Swaps in a minibinder against the cobalamin biosynthesis protein CbiX

The surface this binder covers on CbiX, a cobalamin biosynthesis protein from an unclassified Acidobacteriota bacterium, spans parts of two helices and the strands and loops between them. It mixes arginines with small, mostly nonpolar residues and accessible backbone. All structures and binding outcomes here are computed, not measured.

The target sequence, possibly one domain of the protein: MGSESFSMSELATSIIIFAHGSKVAEANETIARLARQVARNSGCPALAAYLEVAQPDLSAAVADSIRAGARRVVIVPCFLVFGVHVREDLPRLVEKLESAHPGVEFLVSQPLEGHPGLGEILASRVRETLAAEAIATAGRRKG

The starting binder, 86 residues long: ENALLKVIKELIRKVEKSNDPKFIQDYSRHNITHLKILAVDEPNGKKYIKDLEKAMALLEKGNFKGMLKILKKVKKEVIKQLAEEQ

Computed backbone of the complex, before any changes:
Amino acid sequence: MGSESFSMSELATSIIIFAHGSKVAEANETIARLARQVARNSGCPALAAYLEVAQPDLSAAVADSIRAGARRVVIVPCFLVFGVHVREDLPRLVEKLESAHPGVEFLVSQPLEGHPGLGEILASRVRETLAAEAIATAGRRKG
Amino acid sequence: ENALLKVIKELIRKVEKSNDPKFIQDYSRHNITHLKILAVDEPNGKKYIKDLEKAMALLEKGNFKGMLKILKKVKKEVIKQLAEEQ
């Protein structure tokens, strides 16, 4: 029974939701809440990190994750408008992280851009809006 | 099943099964951090986080029995919270 020991590289995965960062605190808190939702749904700790403006930046979030015991870090780019950050800048940032933290495995997910669920989320927002307008119109006609 | 309850049950189980202090240290640090994140949005989350911080402090001192005592207390409180929510 005790021989089922788990190596840190097999068990200790942490997730970083990596966003641009904003001077608007509420925007950053929205990303932090999303990270907590990912933690609930993935079974792994998940933290928000920001490219600029807000704390923590990627390097700090990675250091925190490793301090908490992570031996694998999955970076999830949370950018809608900055495809270049996924394609060009993020690989260079990850390369620096790998150099700074030998023995930790870094993985980068595919970006939000192109995920089939994104179109469904947008369509859902359209349906919500049309339904609310229909209710408002019906209320005016009856009222 | 509530994610906080699921994770804390597994943490207690794995720690009680293990004879390896390094595994207990590393595994518990990771999962107590996870538990603190999960607790943020729970109705009694502030209390759980305070207790989980105490458990982390005991872990860092190598007091695994003390850590487990707190974890079991938090587990019981989460079960009570969930029963009240039905």

The binder initially makes most of its contacts through its second helix. Arg29 and Thr33 rest on target Ala68, His30 lies against target Ala12, Thr13 and Pro45, and His34 covers the target loop from Gly43 to Pro45. Further along, binder Ile37, Leu38, Val40 and Asp41 meet the target helix carrying Arg36, Ala39 and Arg40. Every swap is in the binder, and each candidate is built from the best design so far and compared with it.

When Lys14Tyr, Tyr27Met and His30Ile are introduced into the starting design, predicted binding is weakened. The candidate has no reliable pose. Binder Lys14 and Tyr27 make no steady target contact to begin with, whereas His30 both packs on the target and hydrogen bonds to the backbone of its Thr13. Replacing that flat ring with a branched side chain may spoil the fit, but the three swaps cannot be separated.

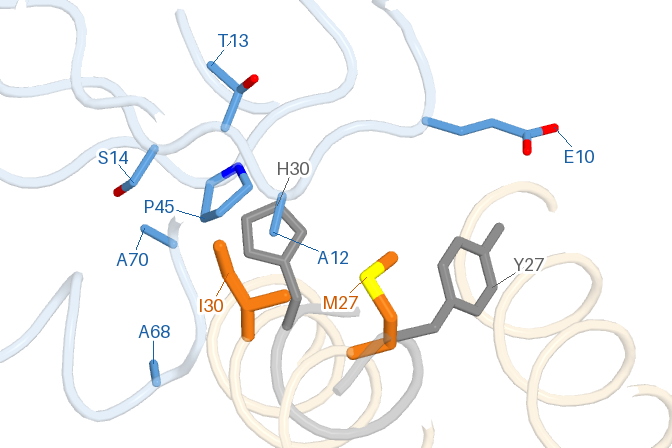
His30Ile and Tyr27Met near target Ala12, Thr13, Pro45 and Ala68, with old side chains in gray, new ones in orange and target residues in blue. Throughout, dashed lines are the polar contacts of just the one model drawn; some don't hold up in repeat predictions, and the text doesn't count them.

Leu38Gly is expected to weaken binding. In the binder's second helix, Leu38 lies against target Ala39 and Arg40, and without it the binder's placement becomes uncertain. Glycine offers no side chain to pack and tends to loosen helices, so either effect could be responsible.

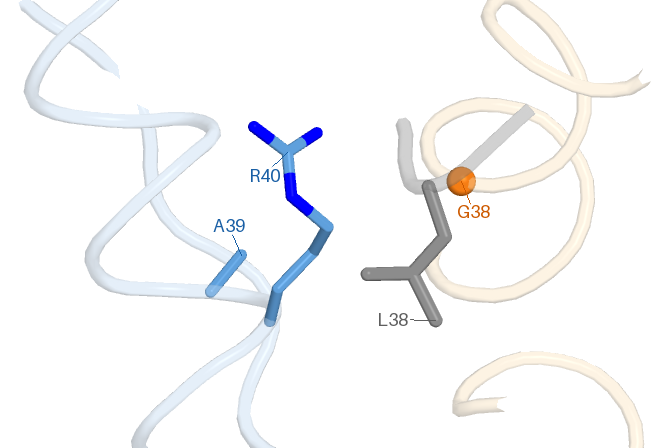
Leu38Gly beside target Ala39 and Arg40.

For the candidate with Ile37Val and Leu38Phe, the modelled interface binds worse. Binder Ile37 originally touches target Arg36 and Pro45, next to Leu38 on target Ala39 and Arg40. One swap shortens a side chain and the other adds a rigid ring, and no dependable pose results. These neighbours may need a close match in shape as well as nonpolar character.

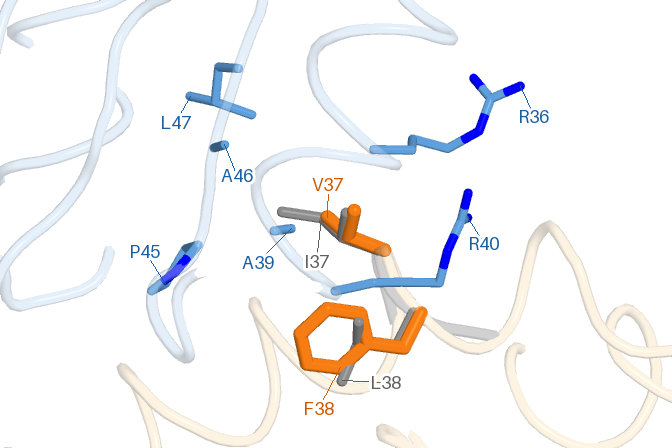
Leu38Phe and Ile37Val, laid onto the earlier pose, near target Arg36, Ala39, Arg40 and Pro45.

The prediction for Lys14Pro with Thr33Asp is a setback. The binder no longer settles convincingly on the target. Position 14 has no steady contact to lose, but proline there could disrupt the first helix. Aspartate at 33 brings a charge to where threonine rests on the methyl group of target Ala68. Either could account for the result.

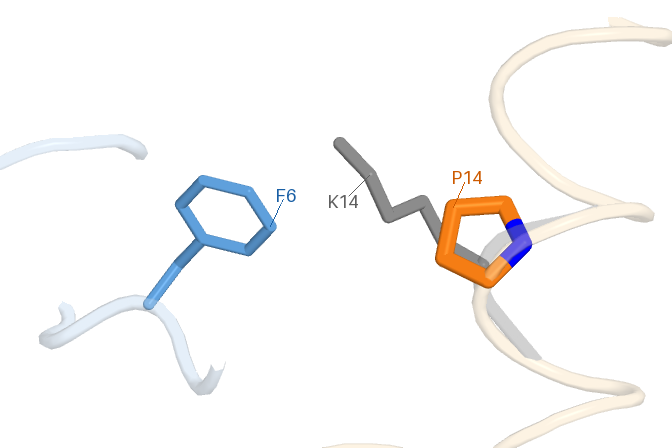
Lys14Pro, laid onto the earlier pose, with target Phe6.

Following Asp41Trp, computed binding is reduced. Asp41, in the loop after the binder's second helix, forms salt bridges with target Arg36 and Arg40. Tryptophan can stack against arginine but cannot balance its charge, and this candidate finds no clear binding position. The arginine pair seems to prefer a small acidic partner.

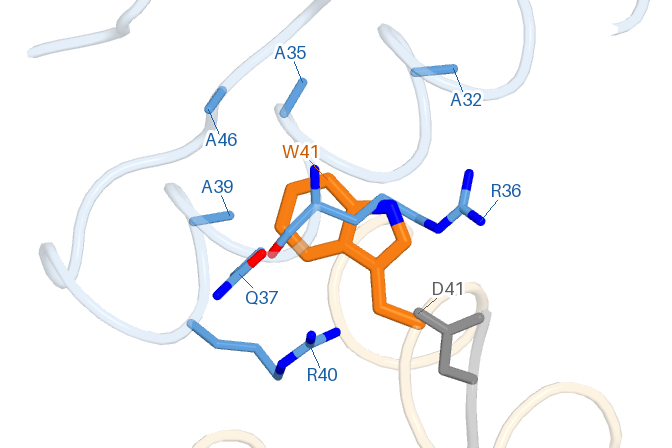
Asp41Trp, laid onto the earlier pose, near target Arg36, Ala39 and Arg40.

When Val40Leu is introduced, predicted binding is weakened. Binder Val40, at the end of the second helix, leans on target Arg36, while the leucine version cannot be placed with confidence. Leucine is longer and branches further from the backbone, which may suit this spot less, though the contacts do not show why.

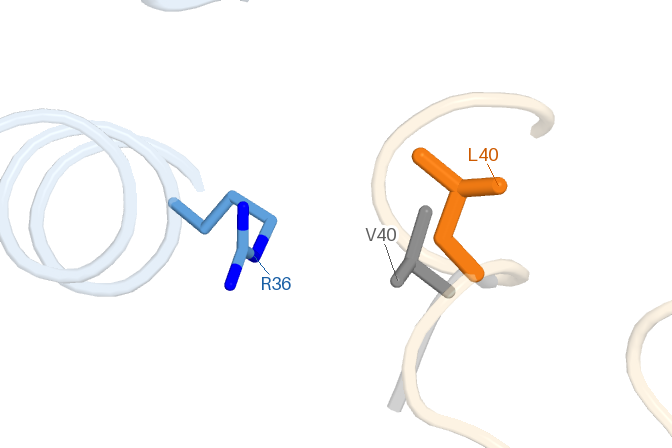
Val40Leu beside target Arg36.

Ala3Thr, Lys14Met and Val40Ile together are expected to weaken binding. Binder Ala3, in the first helix, touches target Arg40, Val40 touches target Arg36, and Lys14 has no steady partner. Both contacting side chains grow, so crowding near the arginines is possible, but the resulting pose is too uncertain to single out a swap. The starting design remains the best design so far.

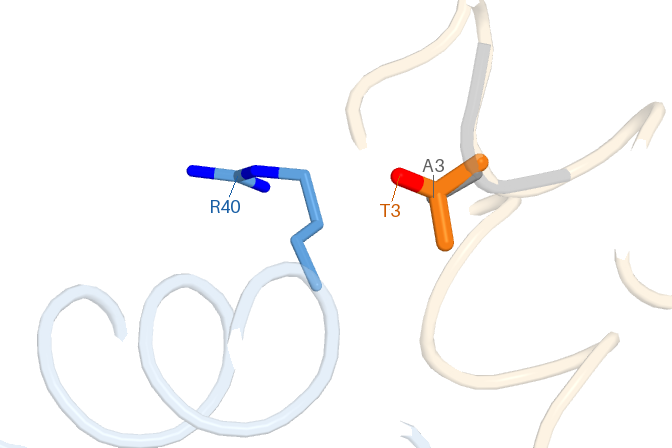
Ala3Thr beside target Arg40.

For the His30Phe candidate, the modelled interface binds far better. Phenylalanine keeps the packing on target Ala12, Thr13 and Pro45 and the backbone-to-backbone hydrogen bond with target Ala68, and it also reaches target Gly69 and Ala70. The histidine's hydrogen bond to Thr13 goes, as does one from binder His34 to the backbone of target Ala39. A larger, nonpolar ring apparently gains more among these small residues than those bonds provide. His30Phe is carried forward.

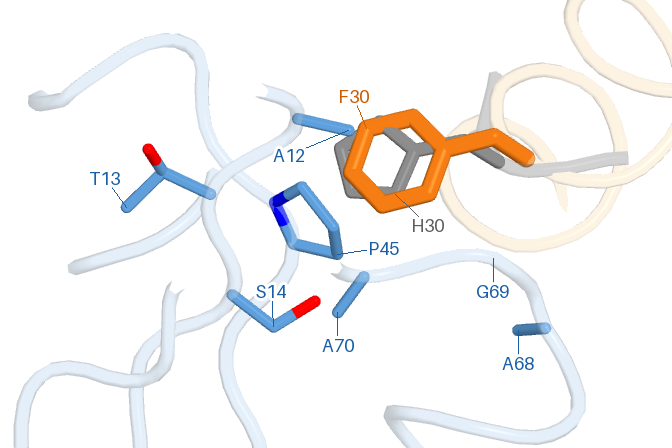
His30Phe among target Ala12, Thr13, Pro45, Ala68, Gly69 and Ala70.

The prediction for Ala3Pro with Arg29Gln is a large setback. Before the swaps, binder Ala3 sits against target Arg40 and binder Arg29 against target Ala68, and afterwards there is no trustworthy pose. Proline may alter the start of the first helix, while glutamine shortens the side chain at 29 and removes its charge. Their separate effects are unknown.

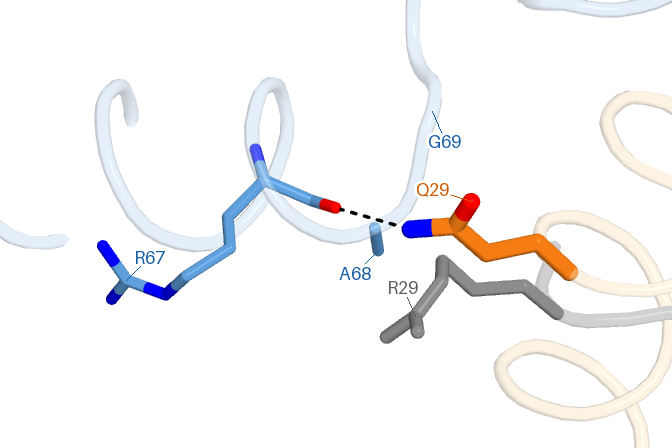
Arg29Gln near target Arg67, Ala68 and Gly69.

Following Ala3Asp and Phe30Arg, computed binding is sharply reduced. Aspartate might in principle pair with target Arg40, which Ala3 touches, but the candidate has no well-defined position on the target. A likely cost is exchanging the ring on target Ala12, Pro45 and Ala70 for a flexible, charged chain, although the swap at 3 may contribute.

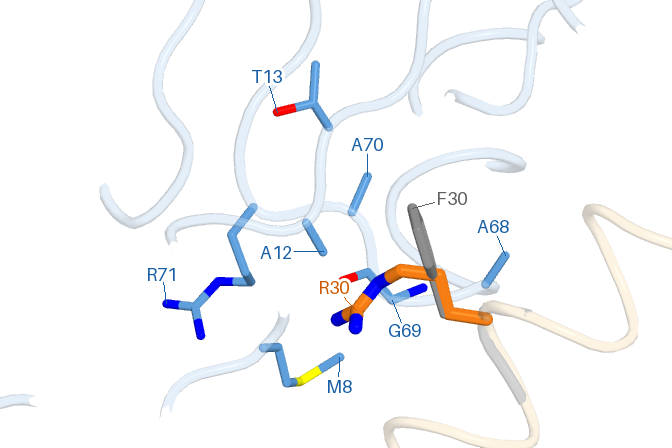
Phe30Arg, laid onto the earlier pose, near target Ala12, Thr13, Ala68, Gly69 and Ala70.

When Ile37Lys is introduced into the best design so far, predicted binding is greatly weakened. Binder Ile37 now rests on target Pro45, and with lysine the pose becomes unreliable. A positive charge is probably a poor match for the nonpolar proline ring, especially with target Arg36 nearby.

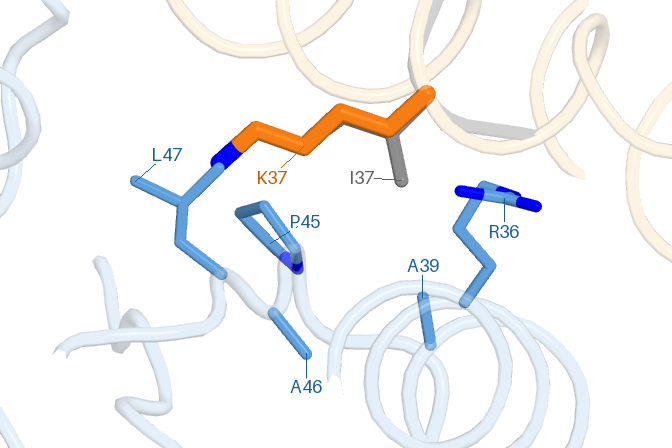
Ile37Lys, laid onto the earlier pose, near target Arg36, Pro45 and Leu47.

Val40Ile on its own is expected to leave binding about as it is. Isoleucine meets target Arg36 just as valine does and gains no new partner. Both branch close to the backbone, which may be why this swap is tolerated when leucine, tried in the starting design, is not. The result also hints that Val40Ile is not the main cost in the earlier triple swap. Valine stays.

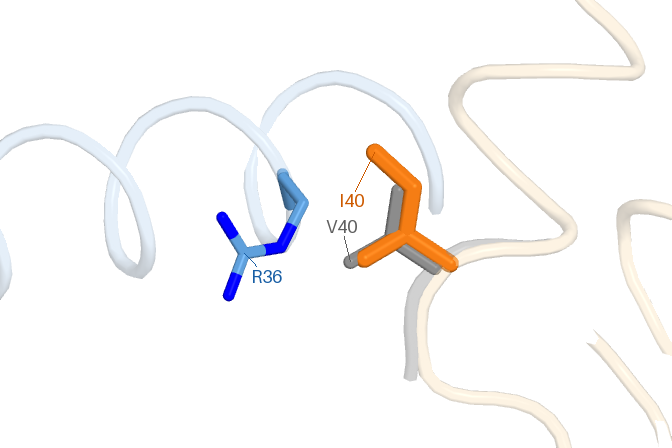
Val40Ile beside target Arg36.

For the candidate with Ser18Thr, Tyr27Asn and His34Gly, the modelled interface binds far worse. Binder Ser18, in a loop, and Tyr27, in the second helix, have no steady target contact, whereas His34 covers target Gly43, Cys44 and Pro45. The binder's placement is left in doubt. Removing that ring and putting glycine within the helix is a plausible cause, but it is not tested alone.

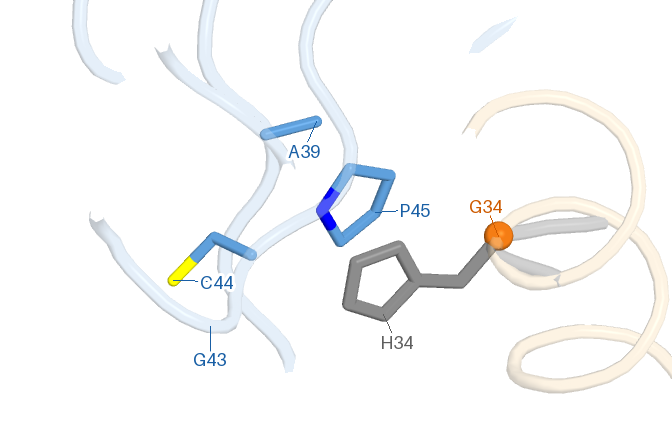
His34Gly, laid onto the earlier pose, near target Ala39, Gly43, Cys44 and Pro45.

The prediction for Ile12Val, Thr33Phe and Asn63Asp is a large improvement. Binder positions 12 and 63 make no steady contact before or after. At 33, threonine reaches only target Ala68, while phenylalanine also spreads over target Pro45, Leu47 and Ser65. In addition, binder Phe30 gains packing on target Ala68, and binder His34 gains a hydrogen bond to the backbone of target Cys44. Covering this mostly nonpolar patch is the likeliest explanation, though the swaps arrive together. All three are carried forward.

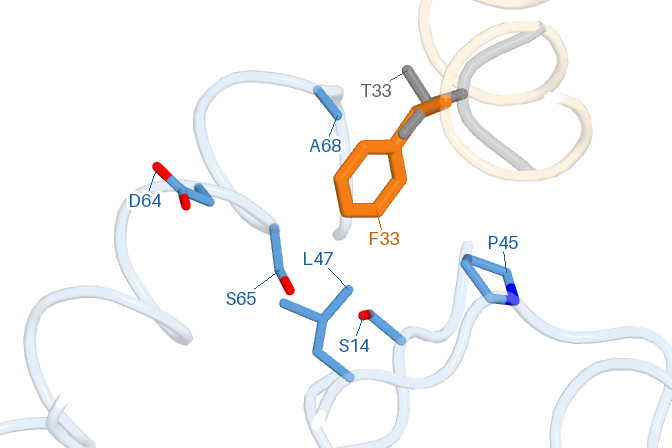
Thr33Phe near target Pro45, Leu47, Ser65 and Ala68.

Following Phe33Leu, computed binding is sharply reduced. Leucine keeps the contact with target Ala68 but loses target Pro45, Leu47 and Ser65, much like the original threonine. This single swap shows that the prediction depends on Phe33, and it suggests that the patch needs the reach and flat face of a ring as well as hydrophobicity.

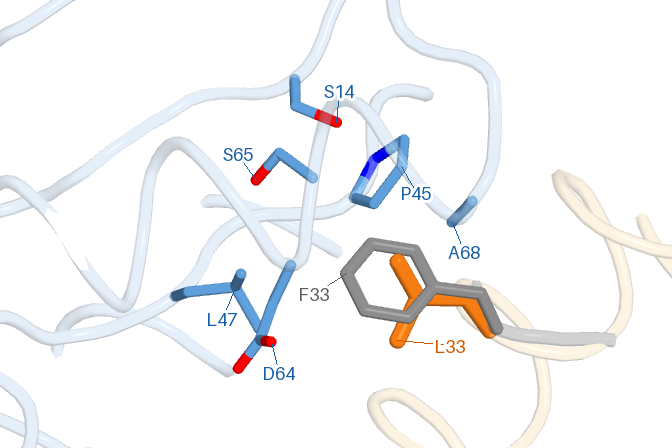
Phe33Leu near target Pro45, Leu47, Ser65 and Ala68.

When Phe23Ser and Ile37Leu are introduced, predicted binding is greatly weakened. Binder Phe23, early in the second helix, only grazes target Glu4 and Ser5. With serine there, both it and binder Lys14 touch target Phe6. Meanwhile Ile37, which in the best design so far meets target Pro45 and Leu47, keeps only Pro45 as leucine. That lost packing may matter, as may removing the ring at 23, and the new contacts do not make up the difference.

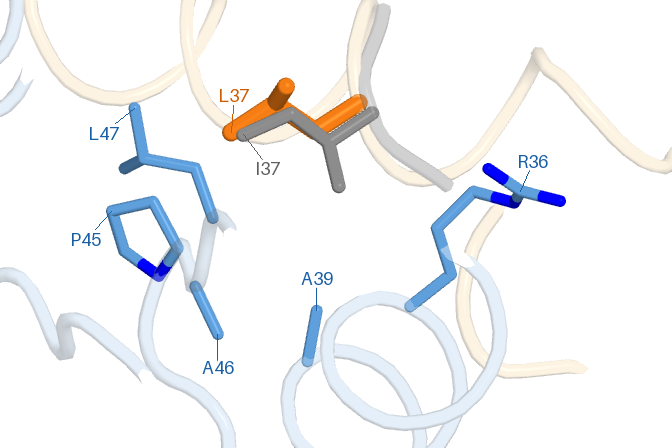
Ile37Leu near target Arg36, Pro45 and Leu47.

Phe23Tyr with His34Tyr is expected to improve binding. Tyr23 has no steady target contact. Binder Tyr34 keeps the histidine's packing on target Gly43, Cys44 and Pro45 and its hydrogen bond to the Cys44 backbone, then adds packing on target Ala39 and hydrogen bonds to the backbones of Ala39 and Gly43. A longer ring tipped with a hydroxyl seems well suited to the backbone where this target helix turns into a loop. The contacts point to position 34, without isolating it, and both swaps are carried forward.

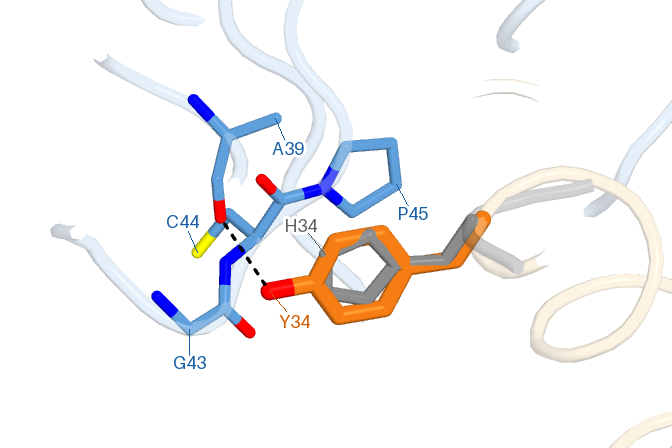
His34Tyr near target Ala39, Gly43, Cys44 and Pro45.

For the candidate with Tyr23Phe, Tyr34His and Met56Thr, the modelled interface binds worse. Neither binder position 23 nor position 56, in the third helix, has a steady target contact before or after. Histidine at 34 gives up target Ala39 and the hydrogen bond to the backbone of target Gly43. This agrees with a preference for tyrosine, although position 23 again changes alongside it and Met56Thr could affect the fold.

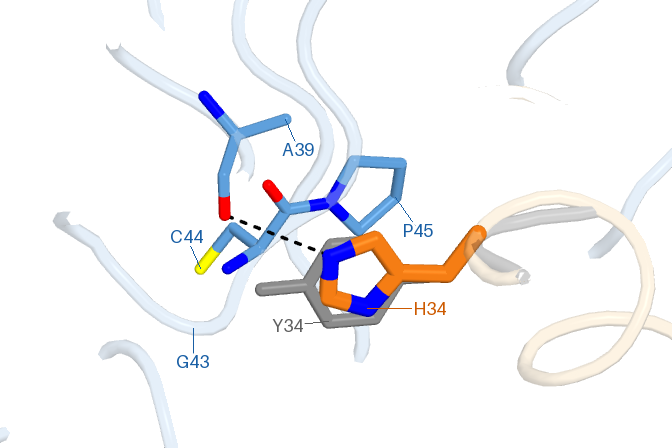
Tyr34His near target Ala39, Gly43, Cys44 and Pro45.

The prediction for Asp20Tyr, Arg29Glu and Ile37Ala is a large setback. Binder Asp20, in a loop, has no steady contact, while Arg29 rests on target Ala68 and Ile37 on target Pro45. The candidate reverses the charge at 29, trims most of the side chain at 37 and yields no credible pose. Lost packing on the proline is a reasonable suspect, but any of the swaps may contribute.

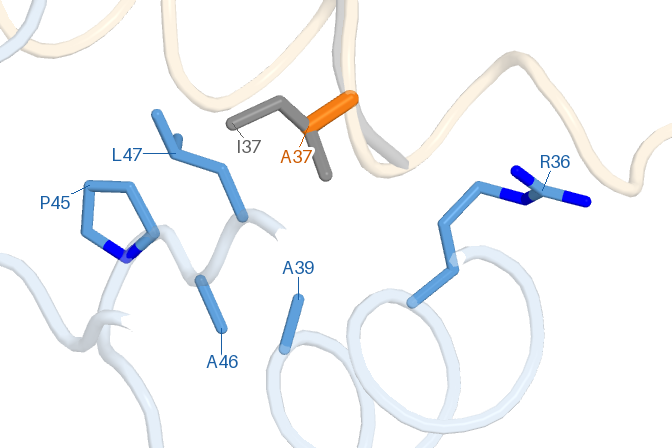
Ile37Ala, laid onto the earlier pose, near target Arg36, Pro45 and Leu47.

The best design overall carries Ile12Val, Phe23Tyr, His30Phe, Thr33Phe, His34Tyr and Asn63Asp. It is predicted to bind far better than the starting design, with a confidently modelled interface.

Its sequence: ENALLKVIKELVRKVEKSNDPKYIQDYSRFNIFYLKILAVDEPNGKKYIKDLEKAMALLEKGDFKGMLKILKKVKKEVIKQLAEEQ

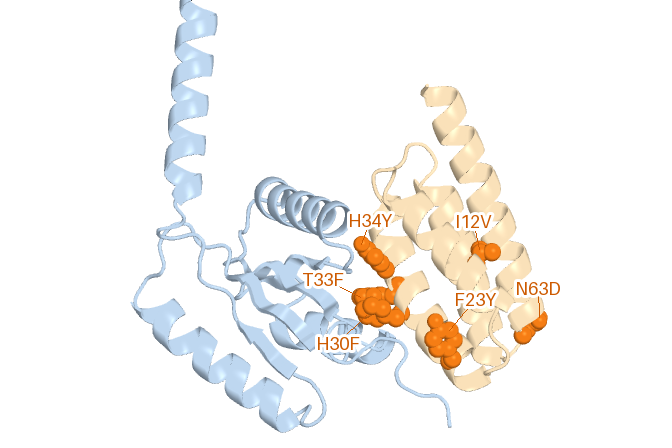
The whole final complex, with the target in pale blue, the binder in pale orange and side chains that differ from the start as orange spheres.

Against this target, the predictions favor aromatic side chains on one face of the binder's second helix, gathered around target Pro45. Phenylalanine suits position 30, against target Ala12, Thr13 and the stretch from Ala68 to Ala70, and position 33, where it reaches target Leu47 and Ser65. Single swaps support both. Tyrosine appears to suit position 34, where it combines packing with hydrogen bonds to the backbone of target Ala39, Gly43 and Cys44.

Around these rings, the predictions favor keeping binder Ile37 on target Pro45, Leu38 on target Ala39 and Arg40, valine or isoleucine at 40 beside target Arg36, and an acidic Asp41 paired with both arginines. Binder Ala3 and Arg29 also touch the target and are reasonable to keep, though they are only ever changed along with other residues.

The swaps most clearly disfavored are leucine at 33 or 40, lysine at 37, glycine at 38 and tryptophan at 41. Candidates with several swaps also suggest avoiding charge at 30 or 33, glycine at 34 and proline in the first helix.